# Fitting a helical minibinder to a Bro-N domain protein

How does a small helical protein cover a patch of aliphatic and aromatic side chains while accommodating the polar groups among them? Burying hydrocarbon is favorable, but only if the shapes match and any polar atom that loses water finds another partner. That is the problem posed by this site on a bacterial Bro-N domain-containing protein.

Target sequence: MSNDIKLFEGNQIRSSWDNEKEEWYFSIVDIIGVLTDSKDSGAYWRKLKQRLKEEGSEVVTFCHVLKLKSPKDGKMYKTDVAS

Starting minibinder, 69 residues: SMLELLEELISKIKEAMKELIEEGKSEEEALSRVKRIIRQYSAFSAAIKVVMIQPFIDRYSELQEERRQ

Structure prediction before any mutation:
């Protein structure tokens, strides 16, 4: 598994290559943060994810959890990702 | 690479948001524009597309409100 951090206008989007599926996965909250300049994209994502679950959206079934390194402290945390 | 495609897509969406605000377009017009842009990037999953569209429209609404005040 390969972990890359890609900077976009000073914002980072964490990514990971899955050798088994041969796909790149990207951190959902990082994408939201870059798009919205929000100071709490994690809170936003939690609310959105809950609404999608309540609506029965198939989109949630394409979200996965990977442990990704935090740029702030270098520790690995469970992070929602999608390809 | 998919990393480059993601950067390109995000850049196009942010540029479109700026243009739409300047043109005074409605939320419905802005939503249509961003969906059209995202459709050009078929390599991404439906999950990625959803997590780009909804935050975009919410941010667009905030910017419209700020401009009116």
């Amino acid at each position: 598994m390969s972990n890359d951090i890609k900077l976009f206008e000073g914002n980072q989007i964490r990514s990971s290559w899955d050798n088994e599926k041969e796909e790149w996965y990207f951190s959902i909250v990082d994408i939201i943060g870059v798009l919205t300049d929000s100071k709490d994209s994690g809170a936003y994502w939690r609310k959105l994810k809950q609404r999608l679950k309540e609506e029965g959206s198939e989109v949630v079934t394409f979200c996965h959890v990977l442990k990704l390194k935090s740029p702030k402290d270098g520790k690995m945390y469970k992070t929602d990702v999608a390809s | 690479s998919m990393l480059e495609l993601l950067e390109e897509l995000i850049s196009k969406i942010k540029e479109a948001m700026k243009e739409l605000i300047e043109e005074g377009k409605s939320e419905e017009e802005a939503l249509s524009r961003v969906k059209r842009i995202i459709r050009q990037y078929s390599a991404f999953s439906a999950a990625i597309k959803v997590v780009m569209i909804q935050p975009f429209i919410d941010r667009y609404s905030e910017l419209q409100e700020e401009r009116r005040q």

All structures and binding effects here are computed, not measured.

The binder's helix 1 lies against target F8, I13, W24, F26 and L35. Its helix 3 covers a surface including target I28, I31, I32, Y44 and W45, while binder loop residue S45 forms a backbone hydrogen bond with target S83. Each variant makes substitutions in the incumbent, the best binder so far, and is compared with it.

## M52Y + D58E

This pair is predicted to impair binding severely. On helix 3, Y52 meets target I31 and L35 as methionine does, and E58 retains aspartate's hydrogen bond and packing with target Y44. The contacts do not explain the loss, though a rigid ring may fit poorly where a flexible chain sits.

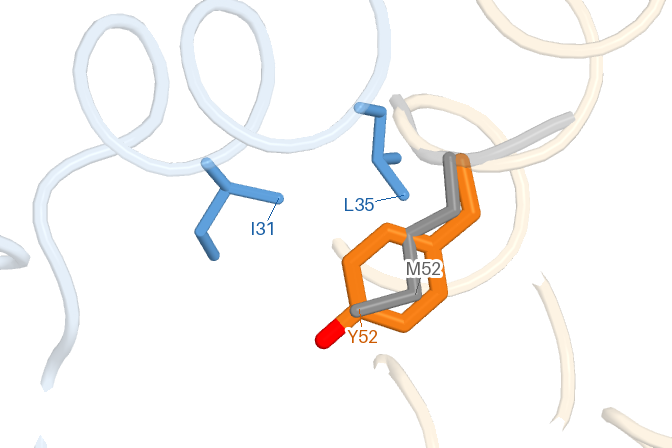
M52Y beside target I31 and L35, with the old side chain gray, the new one orange and target residues blue. Dashes in these pictures mark polar contacts in a single prediction; only those that persist from model to model count as bonds in the text.

## M2L + F44N

These substitutions are expected to hurt badly. In the incumbent, M2 on helix 1 rests on target W24, and loop residue F44 grazes target F26 and S83. The variant cannot be placed reliably on the target, so the cause remains unclear.

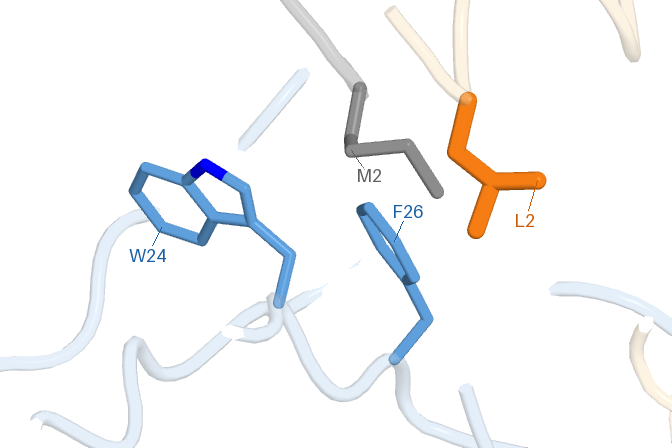
M2L with target W24 and F26.

## I10L + I48L

Predicted binding is essentially unchanged. On helix 1, position 10 trades target F8 for I13, V34 and L35. On helix 3, L48 keeps target A82 and S83 and adds I31. Moving the side-chain branch points appears to extend their reach without a net benefit, so the starting design stays.

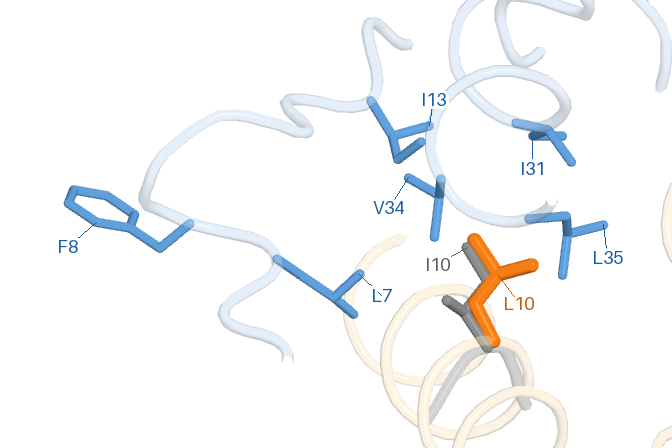
I10L among target F8, I13, V34 and L35.

## E7I + Q54L

This variant is expected to neither help nor hurt. I7 on helix 1 packs against target F8, which glutamate only brushes. On helix 3, L54 keeps target L48 but loses the backbone hydrogen bond to target Y44. Gain and loss may cancel.

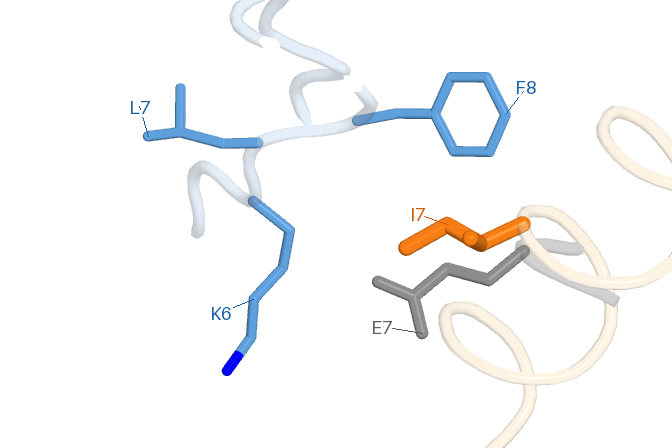
E7I near target K6, L7 and F8.

## M2T + I48Y

Together these are predicted to impair binding. T2 keeps target W24 and adds F26. Y48 keeps target A82 and S83, reaches F26 and I31, and hydrogen-bonds to the A82 backbone. The added contacts leave the decline unexplained: touching more need not mean fitting better.

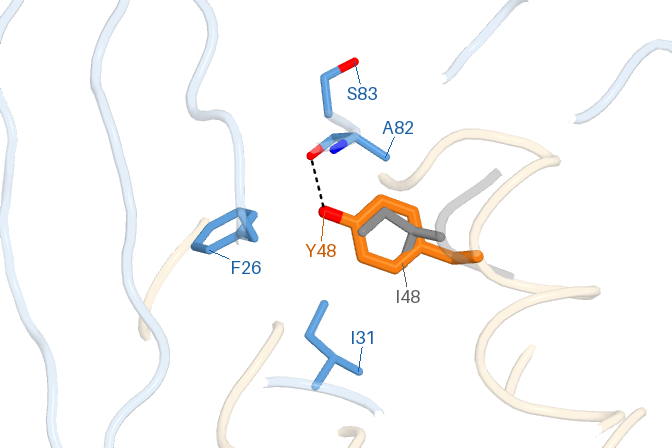
I48Y with target F26, I31, A82 and S83.

## L3I + I10Y

Binding is predicted to hold steady. On helix 1, I3 retains leucine's contacts with target W24 and F26. Y10 extends beyond target F8 to I13, I31, V34 and L35, hydrogen-bonding to the I31 backbone. Losses elsewhere may offset this, including binder K14's hydrogen bond to target V34.

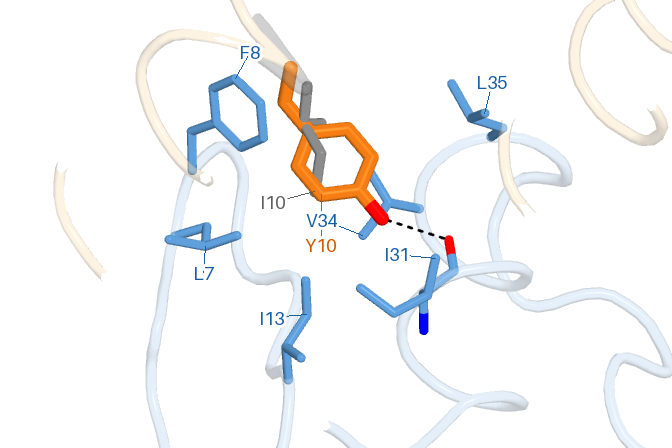
I10Y among target F8, I13, I31, V34 and L35.

## L3M + I10T

The expected effect is negligible. M3 keeps target F26 but exchanges W24 for K6, while T10 touches target L35 instead of F8. In this pairing, position 10 seems to tolerate a small, partly polar residue.

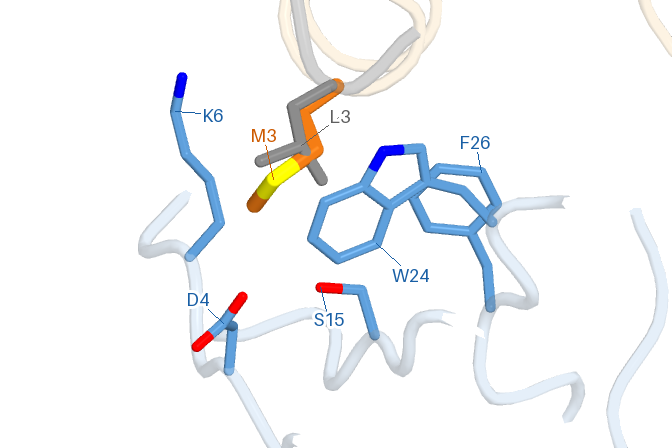
L3M near target K6, W24 and F26.

## I48V + Q54E

No real change in binding is predicted. The shorter V48 still reaches target A82 and S83. E54 forms a salt bridge with target R51 but gives up target Y44 and L48, so the charge pair may merely replace what is lost.

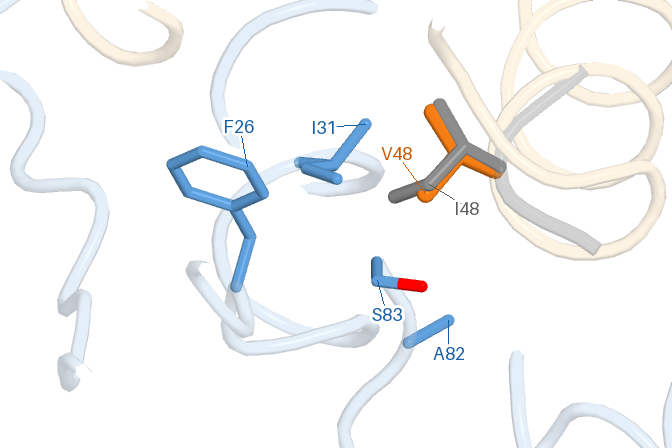
I48V with target F26, I31, A82 and S83.

## A47G + D58G

Two glycines in helix 3 are expected to hurt. Position 47 largely loses its packing against target F62, and position 58 loses its hydrogen bond and most contact with target Y44. Glycine's flexibility may also destabilize the helix.

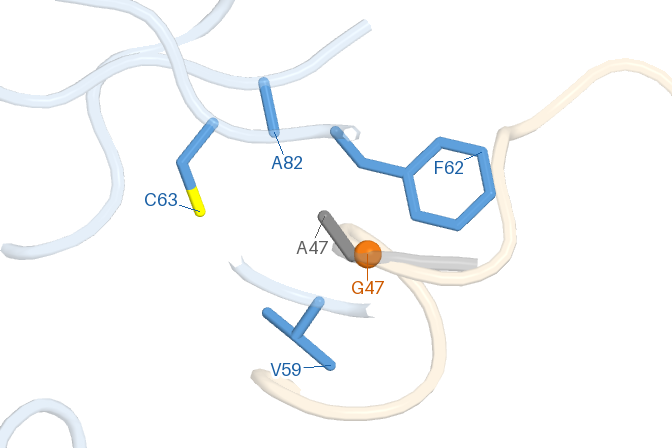
A47G near target V59, F62, C63 and A82.

## I10V + A47V

These valines leave predicted binding about where it is. V47 reaches beyond target F62 to I28, V59, C63 and A82, whereas V10 leaves target F8 and only skims I13 and V34. Fuller packing on one helix may balance thinner packing on the other.

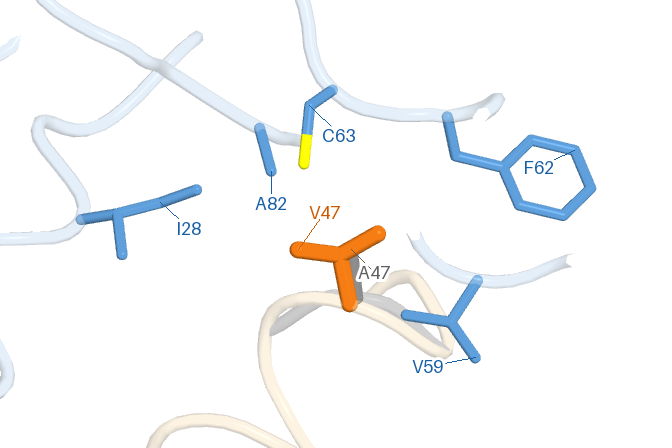
A47V among target I28, V59, F62, C63 and A82.

## I10Q + M52R

This combination is predicted to impair binding sharply. The incumbent sets I10 against target F8 and M52 against target I31 and L35; the variant yields no trustworthy bound arrangement. Burying an amide and a charge against hydrocarbon is plausibly costly, though their effects cannot be separated.

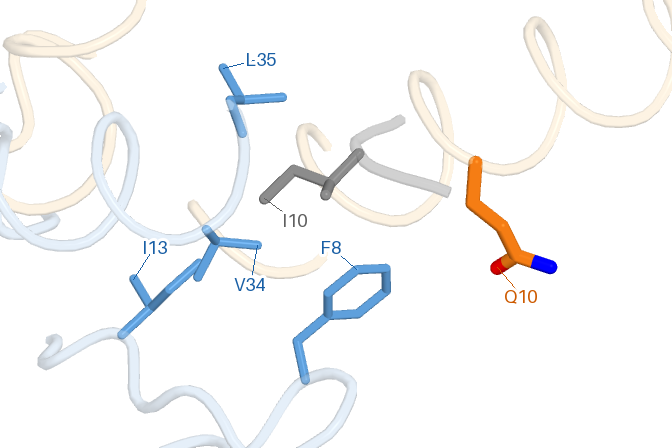
I10Q superimposed on the incumbent's pose, with target F8, I13, V34 and L35.

## I48L + P55A

This pair is predicted to improve binding, and both substitutions enter the new incumbent. L48 again adds target I31 to A82 and S83. A55 touches target L35 in place of proline's partners I32 and Y44, while binder V51 picks up target I32.

Alanine restores a backbone NH within helix 3, which may let the helix settle better. I48L's earlier neutral result alongside I10L points toward P55A, but neither is tested alone.

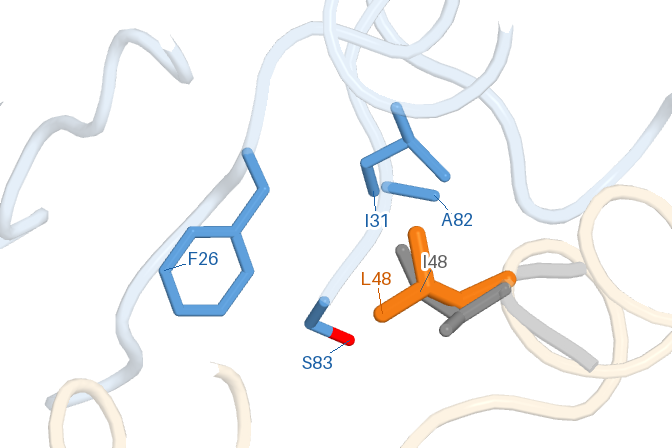
I48L with target F26, I31, A82 and S83.

## L3F + I10W

The two aromatics are expected to hurt. F3 adds target S15 to K6, W24 and F26. W10 adds target F8 and L35 to V34, isoleucine's partner in the new incumbent. However, binder L6 loses target I13, and binder K14 loses its hydrogen bond to target V34, suggesting that the rings displace helix 1.

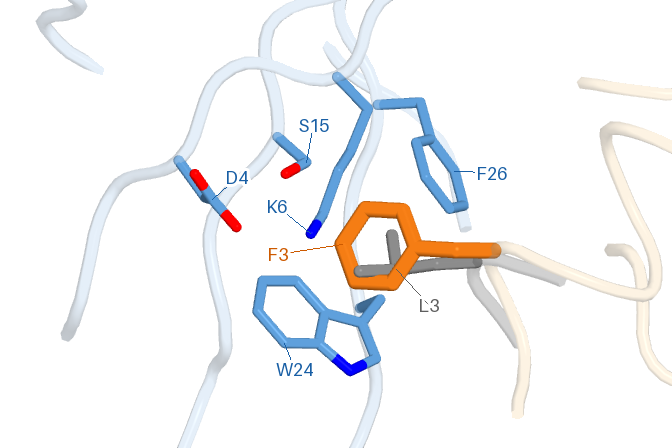
L3F near target K6, S15, W24 and F26.

## F44L + A55I

These changes are predicted to impair binding. L44 loses phenylalanine's glancing contacts with target F26 and S83, while I55 adds target I32 to L35. The binder shifts, breaking the backbone bond between its S45 and target S83 and separating its L48 from target I31. Extra bulk at 55 or an altered loop could be responsible.

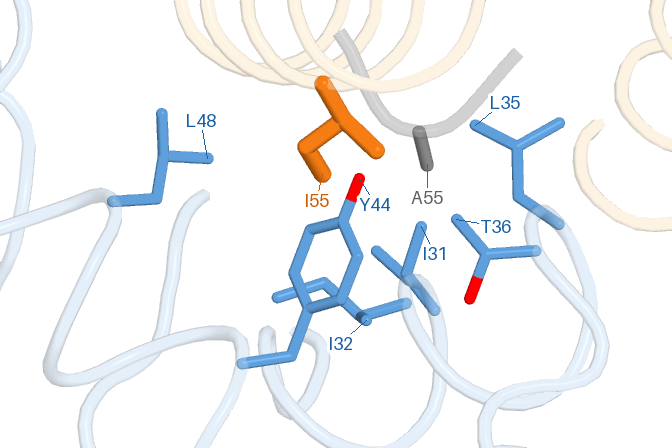
A55I among target I32, L35, T36 and Y44.

## I10L + Q54N

This variant is expected to help, and it becomes the incumbent. L10 spans target I13, I31, V34 and L35, where isoleucine meets only V34. N54 retains the backbone bond to target Y44 and packing with target L48, but loses glutamine's hydrogen bond to target R51. Binder K14 gains a salt bridge with target D37, and binder R59 bonds to the target T36 backbone.

Leucine may seat helix 1 better, but its earlier neutral showing suggests that any benefit depends on A55 or N54.

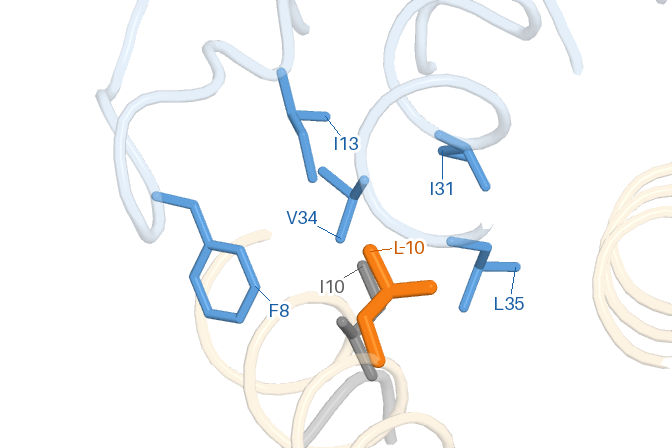
I10L among target F8, I13, I31, V34 and L35.

## Y41F + V51I

Predicted binding stays level, so neither substitution is kept. Loop position 41 makes no lasting target contact with either ring. On helix 3, I51 meets target I28, I32 and W45 just as valine does, its extra carbon finding no new partner.

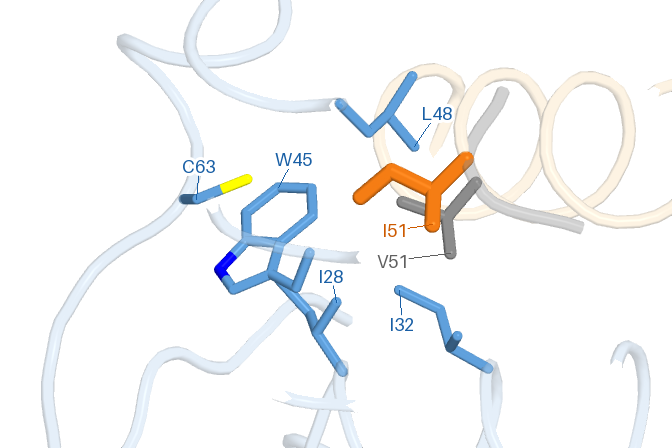
V51I with target I28, I32 and W45.

## The resulting design

The best design carries I10L + I48L + Q54N + P55A. It is predicted to bind far better than the start, with a confidently modelled interface.

Final sequence: SMLELLEELLSKIKEAMKELIEEGKSEEEALSRVKRIIRQYSAFSAALKVVMINAFIDRYSELQEERRQ

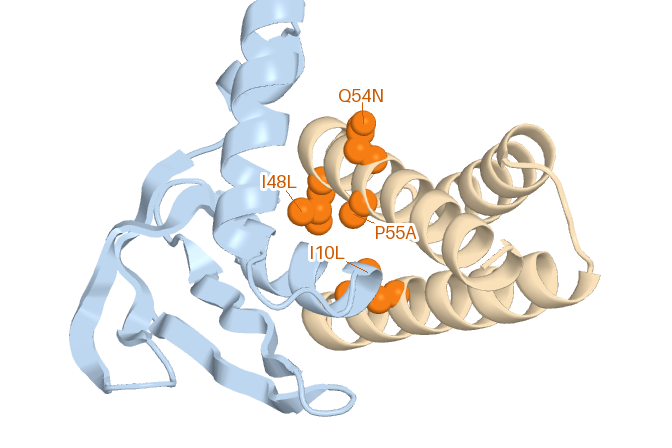
The final complex, with the target pale blue, the binder pale orange and side chains that differ from the start as orange spheres.

## What this target wants

The predictions favor medium-sized nonpolar side chains on both contacting helices. On helix 1, M2, L3 and L6 cover the region around target W24 and F26, while L10 reaches target I31, V34 and L35. On helix 3, they favor leucine at 48, valine or isoleucine at 51, methionine at 52 and a small alanine at 55, with V50 covering target L52 and V59.

Polar contacts complete the modelled interface: binder S45 pairs with target S83, binder N54 and D58 engage target Y44, and binder K14 and R59 supply positive charges for target D37.

Because substitutions come in pairs, the warnings apply to combinations. The predictions disfavor variants that replace M2, F44 or M52, put glycines at 47 and 58, or place large rings at both 3 and 10. They favor a close fit that preserves backbone hydrogen bonds over simply adding bulk.